A histidine at the end of a short hydrophobic stretch of helix marked the site on this target, a type VII secretion system-associated protein from Nocardia. The binder was an antibody Fv, with its heavy chain (HC) and light chain (LC) each numbered sequentially.

Target sequence: MWLGGGLSEEEPRGSGTALAGAVMDRSESGTVRQGDWFVLTSPAWEPNESEQSPPPRTIVGRWKIGADGRVGPFEPNPAYLPPDEQSPTDPLDALLHLIHAGDADAGAELVPTLRQSVVEIGCDEHGRPVIDKAPDDVPCVLVVTAHAQKFGPPVQRWLRLVGDELPAVIPPGVDILLNANGRAAFRLRAEALHRDGSATRD

Starting design: VH: QVQLVQSGAEVKKPGSSVKVSCKASGYTLSKSLLHWVRQAPGQGLEWMGIIFELLGYIYYNQRFKGRVTITADESTSTAYMELSSLRSEDTAVYYCARNDKKLKVIVYWGQGTLVTVSS VL: DIVMTQTPLSLSVTPGQPASISCRSSQSLLFFDKTIQLHWYLQKPGQSPQLLIYKASNRFSGVPDRFSGSGSGTDFTLKISRVEAEDVGVYYCMQGLDYPSTFGQGTKLEIK

Computed backbone of the complex, before any changes:
């Protein structure tokens, strides 16, 4: 029956799943379908005959597969623990590490990947983004790319949102401190977020 | 051929500022990581900072906090490093340097710009 | 900041003899993609630095095969199997793992 062959159809194209695997040092096979989700697995785990599903702590995160076959934004797994302090917590953090190691091509992928990822912005008790000055007096907001990046001084609330929504909640001229207490802390200029292909200033 | 050509030597008085230019040819300045490195006479190499204009990303070595400004002008393919409140200890050769896109490490260096700070 | 410590700081070698330069980092330079972010540069007299070895053991294009790099974790070595007159200059190790990027103090190589 032809239908038996259809059960092995390839993943949707253009979803960013291949990029996420590559930057986490995973082959395309590191993304496993589980029901309505594509799941990104840890580089420390491989599927085998006796262990078909990744254990919860080996899941980096996932994408929801919509009814139309399109995948939603990447959702980091709060329970994921990287193998060591030098390992990224998620694909965005991996891009930050690559940029710090001199990879300009990883830099070109940062904003597009951010726009398709669930992140958290540091907020006050009323859900308003907290704006603090960086050491050079530039106003910034805190954004973490995964729960494992929530180090340092307590934040009253973390607001979950897709990175594409960040321009709507951050005042003009305010930069984003990505993973400020992590090993690959990165200040993203607000202009780069607004400039990169969105309908800004026109 | 990739080249980084820097501005000429300068003699400055303490308390003034210097602005060194670095003109790039053979590649797109905004899509590359450009470093500034200095070397005092008879001393080793000291990393000053980096610019990646595509993201508006600039990182300064904290040893120069408040005194270094790194900028770029894509229209002229020129990067600039400005060091303010000059001291005699800032006498050095200043280099711009760029990562190779494939190897992802610094490969290309400007010829260096000698800045002499004397009273 | 990652501290890079080179030994020796000065080295005088008879032409044709081997030379060895050590570099130690204050923390592991192993990157998550399993590459080692340790690079070696040579600065010949009056010149800008030039890349010799990248990511611990890879020779840059045009570098003679008498140059080799090795090491892992925090301990790295640059070797020159047969020193030639053109090899004089100052050798620097550099880490590219974290900002600020940092260099070793340099090893000056001279011919006896």
């Amino acid at each position: 029956m032809w239908l038996g062959g259809g059960l092995s159809e390839e993943e949707p194209r253009g979803s960013g799943t291949a990029l996420a695997g590559a930057v986490m040092d995973r082959s395309e096979s590191g993304t496993v379908r589980q029901g309505d989700w594509f799941v990104l697995t840890s580089p420390a785990w491989e599927p085998n005959e006796s262990e078909q599903s990744p254990p919860p702590r080996t899941i980096v995160g996932r994408w929801k597969i919509g009814a139309d076959g399109r995948v939603g934004p990447f959702e980091p797994n709060p329970a994921y623990l990287p193998p060591d302090e030098q390992s990224p917590t998620d694909p965005l953090d991996a891009l930050l590490h690559l940029i710090h190691a001199g990879d300009a091509d990883a830099g070109a992928e940062l904003v597009p990947t951010l726009r398709q990822s669930v992140v958290e912005i540091g907020c006050d008790e009323h859900g308003r983004p907290v704006i603090d000055k960086a050491p050079d007096d530039v106003p910034c907001v805190l954004v973490v790319t995964a729960h494992a990046q929530k180090f340092g001084p307590p934040v009253q609330r973390w607001l979950r949102l897709v990175g594409d929504e960040l321009p709507a909640v951050i005042p003009p001229g305010v930069d984003i401190l990505l993973n400020a207490n992590g090993r690959a802390a990165f200040r993203l200029r607000a202009e780069a977020l607004h400039r990169d292909g969105s309908a800004t200033r026109d | 051929q990739v080249q980084l050509v820097q501005s000429g030597a300068e003699v400055k008085k303490p308390g003034s500022s210097v602005k060194v230019s670095c003109k790039a040819s053979g590649y797109t300045l905004s899509k590359s990581l450009l470093h500034w490195v200095r070397q005092a006479p008879g001393q080793g190499l000291e990393w000053m900072g980096i610019i990646f204009e595509l993201l508006g990303y600039i990182y300064y070595n904290q040893r120069f906090k408040g005194r270094v400004t790194i900028t770029a002008d894509e229209s002229t393919s020129t990067a600039y490093m400005e060091l303010s409140s000059l001291r005699s200890e800032d006498t050095a050769v200043y280099y711009c340097a760029r990562n190779d896109k494939k190897l992802k490490v610094i490969v290309y260096w400007g010829q260096g710009t000698l800045v002499t700070v004397s009273s | 900041d990652i501290v890079m410590t080179q030994t020796p700081l000065s080295l005088s070698v008879t032409p044709g003899q081997p030379a060895s330069i050590s570099c130690r980092s204050s923390q592991s330079l192993l990157f998550f993609d399993k590459t080692i972010q340790l690079h070696w540069y040579l600065q010949k007299p009056g010149q800008s630095p030039q890349l010799l070895i990248y990511k611990a053991s890879n020779r840059f294009s045009g570098v003679p095969d008498r140059f080799s790099g090795s090491g892992s974790g925090t301990d790295f070595t640059l070797k020159i199997s047969r020193v030639e007159a053109e090899d004089v200059g100052v050798y620097y190790c550099m880490q590219g793992l974290d900002y600020p990027s940092t260099f070793g103090q340099g090893t000056k190589l001279e011919i006896k």

All structures were computed, and each substitution's effect was inferred from how a prediction model rated the interface rather than measured.

That histidine, target H100, initially lay against LC Y99, while LC F31 and F32 covered target H97 and L98. HC K101 and K104 met the acidic patch formed by target D103 and D105, and HC L55 rested on target G107, L110, F186 and L188.

The first mutant combined G to Y at HC position 56 with L to D at LC position 97, and predicted affinity decreased. The glycine had only grazed target R189 and A192, whereas the tyrosine packed against R189, E191, A192 and R195 and hydrogen-bonded to R195. LC D97 kept a faint contact with target H100 but not R183. HC L33 also lost target D103, and HC L55 lost L188, so the new contacts may have come at the expense of existing ones. Neither substitution was kept.

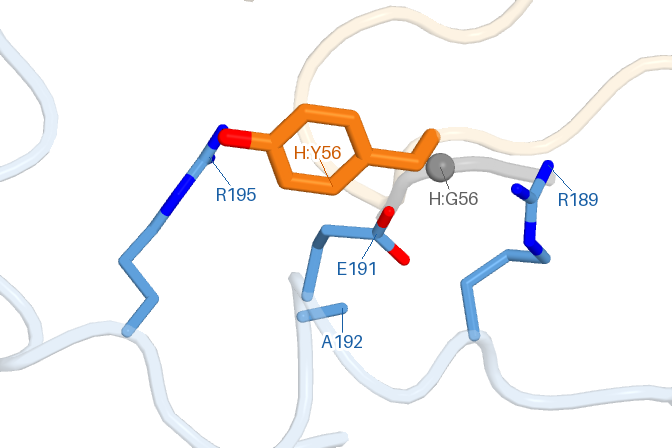
G to Y at HC position 56, with the old residue gray, the new one orange, and target R189, E191, A192 and R195 blue. Only one of the repeated predictions is pictured each time, with dashes for its possible hydrogen bonds; only those that persist from model to model count as bonds in the text.

K to R at HC position 104 was predicted to be severely damaging. This CDR-H3 lysine had formed salt bridges with target D103 and D105; with arginine, the complex could not be modelled reliably. Since the charge was preserved, the larger guanidinium group may have fitted poorly.

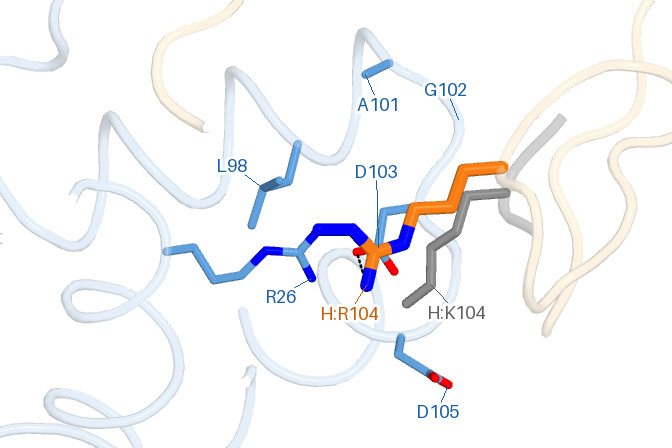
K to R at HC position 104, with target residues including G102, D103 and D105.

With D to T at LC position 98, predicted affinity increased. The CDR-L3 aspartate had brushed target R183, and the threonine had no consistent partner, but the backbone of HC L54 gained a hydrogen bond to target R195. The benefit was therefore probably indirect. This mutant became the best design so far.

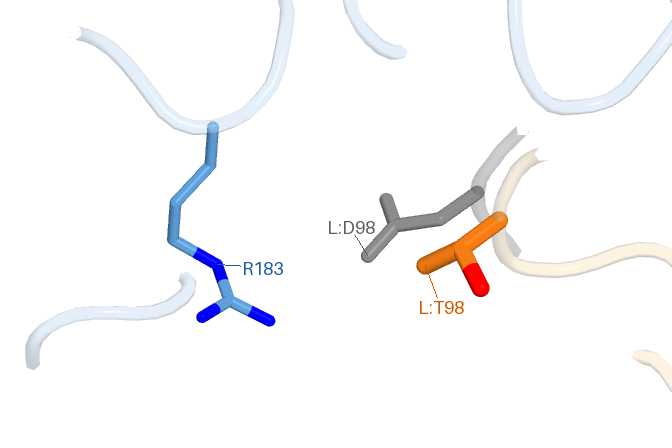
D to T at LC position 98, with target R183.

L to S at HC position 55 was expected to reduce affinity sharply. In CDR-H2, the leucine had nestled among target G107, L110, F186 and L188, its backbone hydrogen-bonded to that of R189. The serine mutant had no dependable binding pose, plausibly because a small polar side chain could not cover this hydrophobic patch.

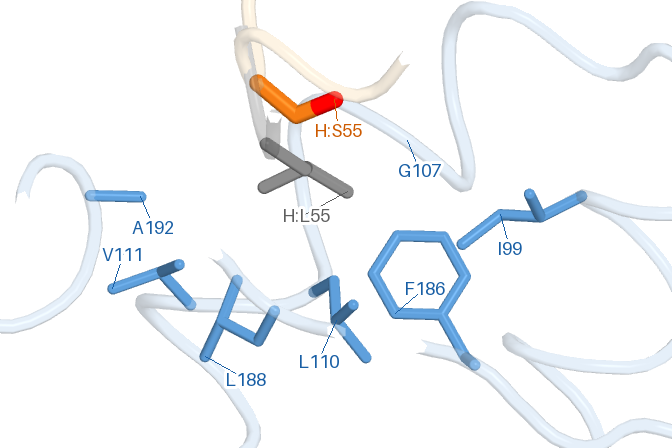
L to S at HC position 55, with target residues including G107, L110, F186 and L188.

L to D at HC position 55 caused a large decrease in predicted affinity. The binder adopted a different pose, in which the aspartate hydrogen-bonded to the backbone of target W158 in place of the leucine's contacts. Burying a charge among nonpolar groups is costly, which may explain the move. Leucine stayed.

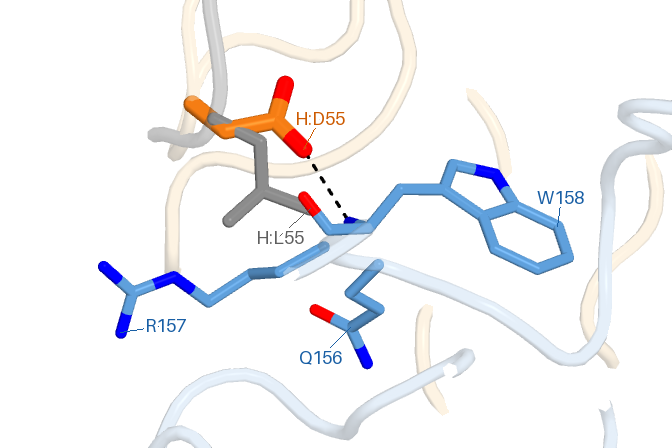
L to D at HC position 55, with the old binder laid onto the new pose beside target Q156, R157 and W158.

L to H at LC position 30 was predicted to be tolerated, with no clear change. The CDR-L1 leucine had made no lasting contact, and the histidine only skimmed target Q86, suggesting a peripheral position. The substitution was not carried forward.

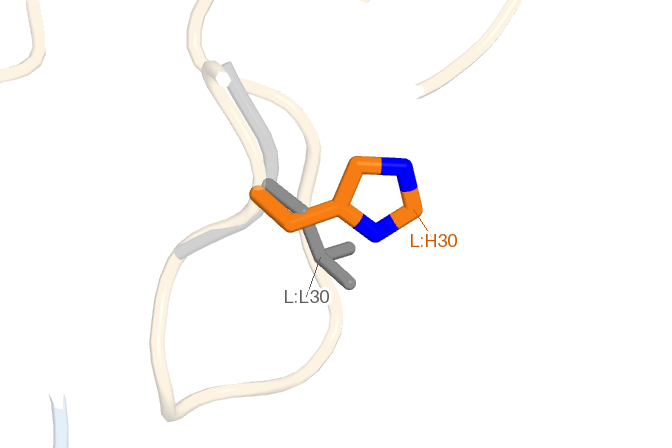
L to H at LC position 30, with no target residue near enough to draw.

Together, L to T at HC position 33 and Y to Q at LC position 99 were expected to reduce affinity greatly. The shorter HC side chain kept target G102 but lost A104. The glutamine packed against target H100, as the tyrosine had, and added hydrogen bonds to it, while HC Y57 also reached H100. However, HC L54 and L55 lost their backbone hydrogen bonds to target R195 and R189, and HC K101 lost its packing against D105. These losses may have outweighed the gains, though neither substitution could be blamed alone.

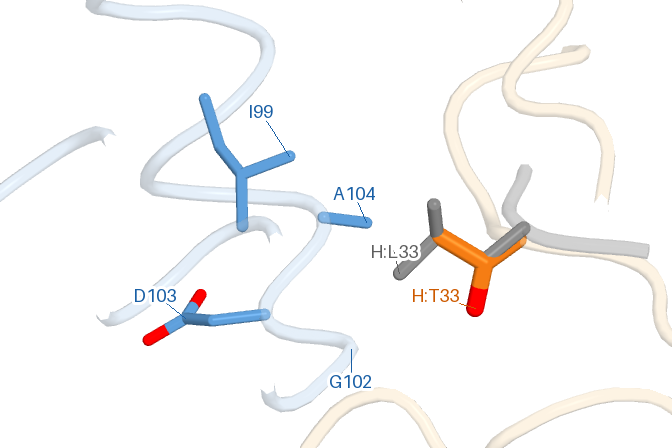
L to T at HC position 33, with target I99, G102, D103 and A104.

G to L at LC position 96 left predicted affinity about the same. The CDR-L3 glycine had lightly touched target H100 and A101, and the leucine settled against A101. This extra nonpolar contact apparently added little, and glycine was retained.

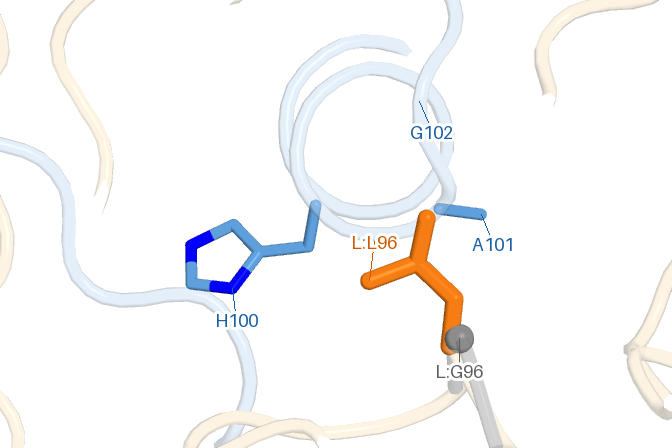
G to L at LC position 96, with target H100, A101 and G102.

Y to P at LC position 99 was predicted to be advantageous. Proline preserved the packing against target H100, which HC Y57 now joined, and HC E53 gained a salt bridge to target R189. Because proline restricts the backbone, it may have shaped CDR-L3 so that the HC sat more favorably. It joined LC T98 in the best design so far.

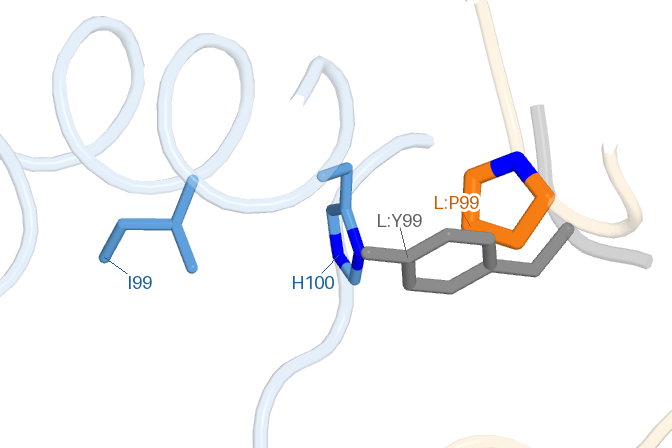
Y to P at LC position 99, with target I99 and H100.

The next mutant paired F to L at LC position 31 with F to A at LC position 60, and predicted affinity increased. The ring at position 31 had lain against target H97, L98 and A101, which the leucine scarcely reached, while LC Q37 gained packing against A101. Position 60, in CDR-L2, had no stable contact before or after. A smaller residue may have let CDR-L1 settle differently, but the two effects could not be separated. Both substitutions were kept.

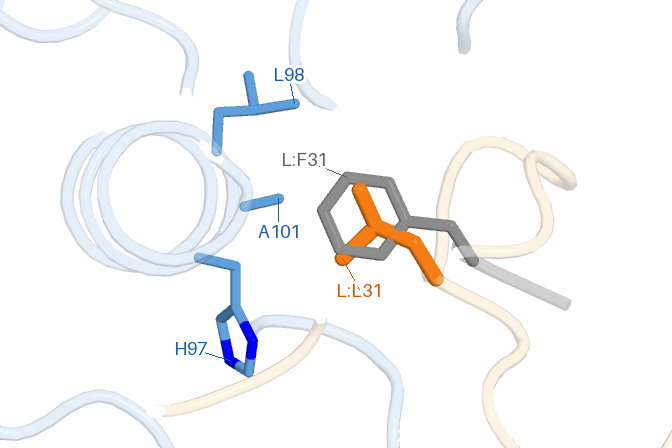
F to L at LC position 31, with target H97, L98 and A101.

K to H at HC position 104, with G to I at LC position 96, was predicted to be roughly neutral. The histidine packed against target G102 and D103 without the lysine's salt bridges, and the isoleucine firmed up the glycine's faint contact with target A101. Either those bridges were dispensable or the new packing compensated. The pair was not adopted.

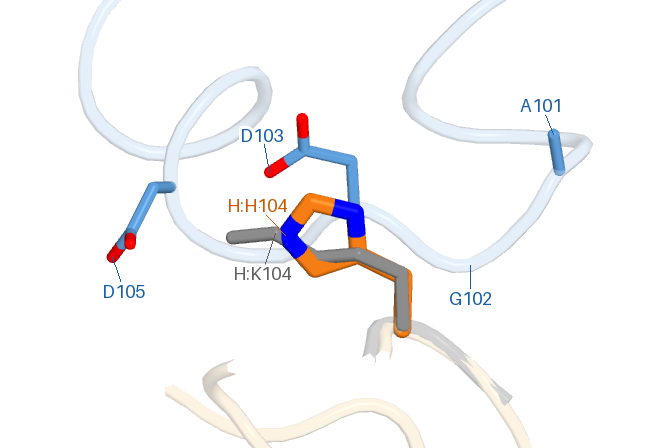
K to H at HC position 104, with target A101, G102, D103 and D105.

After G to A at LC position 96, predicted affinity was essentially unchanged. Like glycine, alanine only grazed target H100 and A101, so its methyl group seemed to add little. Glycine again remained.

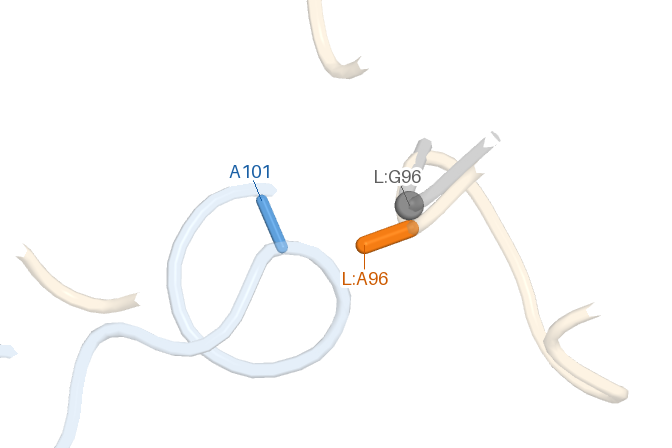
G to A at LC position 96, with target A101.

E to D at HC position 53 was predicted to be tolerated, without a gain. The shorter acid kept the salt bridge to target R189 and added a backbone hydrogen bond to it. Either length apparently served, and glutamate stayed.

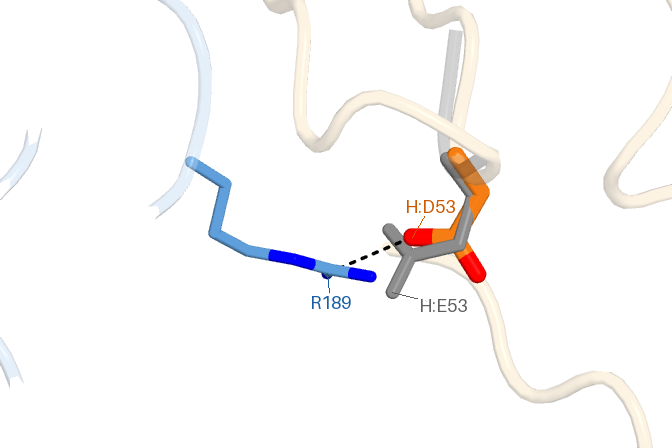
E to D at HC position 53, with target R189.

D to I at LC position 33 was predicted to be highly damaging. The CDR-L1 aspartate had rested against target R26, whereas the isoleucine merely brushed D25, with which LC K34 now packed and formed a salt bridge. An acid probably suited the neighborhood of that arginine better than a branched hydrocarbon did.

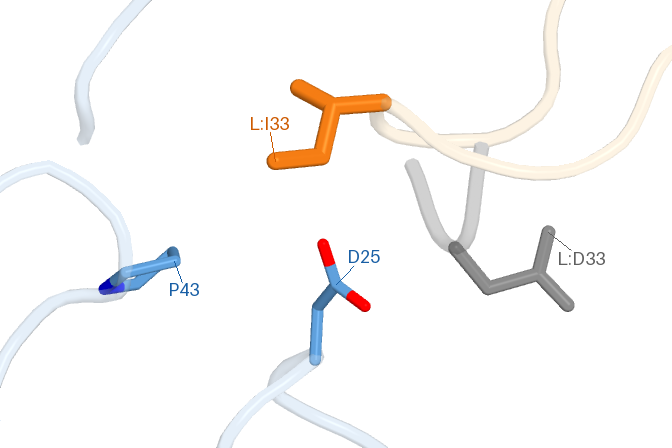
D to I at LC position 33, with the old binder laid onto the new pose beside target D25 and P43.

Combining Y to L at HC position 57 with K to S at HC position 101 made little difference to predicted affinity. The tyrosine had hydrogen-bonded to target H100 and packed against H100 and F186; the leucine instead met I99, L110, F186 and L188. The serine gave up the lysine's packing and salt bridge with target D105. Nearby, HC I58 gained packing and a backbone hydrogen bond with target R187, while HC L55 gained V111 but lost G107, F186 and its bond to R189. Gains and losses may have cancelled, and neither substitution was kept.

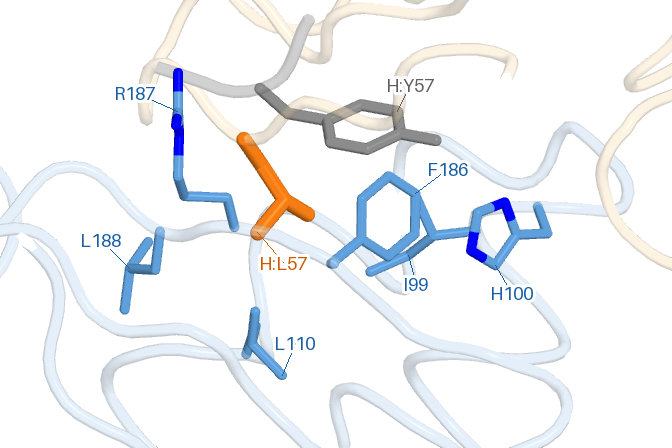
Y to L at HC position 57, with target I99, H100, L110, F186, R187 and L188.

The best design overall carried LC L31, A60, T98 and P99 with an unchanged HC, and its predicted affinity was far above that of the start.

Final design: VH: QVQLVQSGAEVKKPGSSVKVSCKASGYTLSKSLLHWVRQAPGQGLEWMGIIFELLGYIYYNQRFKGRVTITADESTSTAYMELSSLRSEDTAVYYCARNDKKLKVIVYWGQGTLVTVSS VL: DIVMTQTPLSLSVTPGQPASISCRSSQSLLLFDKTIQLHWYLQKPGQSPQLLIYKASNRASGVPDRFSGSGSGTDFTLKISRVEAEDVGVYYCMQGLTPPSTFGQGTKLEIK

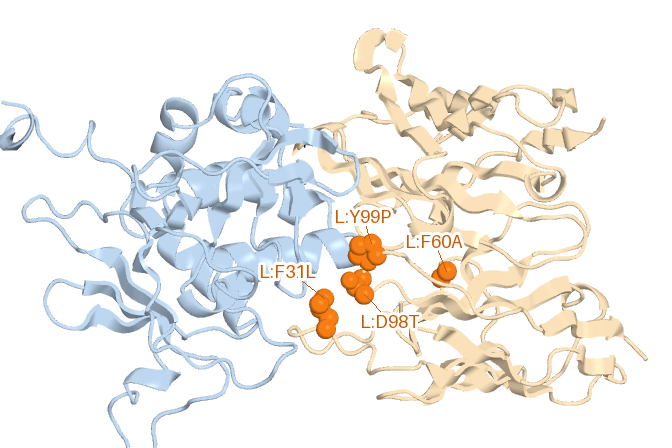
The final complex, with the target pale blue, the binder pale orange and side chains that differ from the start as orange spheres.

The predictions favored a hydrophobic leucine at HC 55 against target L110, F186 and L188, an aspartate at LC 33 beside target R26, and a lysine at HC 104 facing target D103 and D105, although histidine was tolerated there in a paired mutant. Either acid at HC 53 could meet target R189. Along the helix bearing target H100, the favored arrangement had an aromatic LC F32 and a compact LC P99 preceded by threonine, with smaller residues at LC 31 and 60 supported only as a pair.

The predictions argued against serine or aspartate at HC 55, arginine at HC 104 and isoleucine at LC 33, as well as HC Y56 with LC D97 and HC T33 with LC Q99. Extra bulk at LC 96 offered no clear benefit, and added hydrogen bonds did not by themselves ensure higher predicted affinity.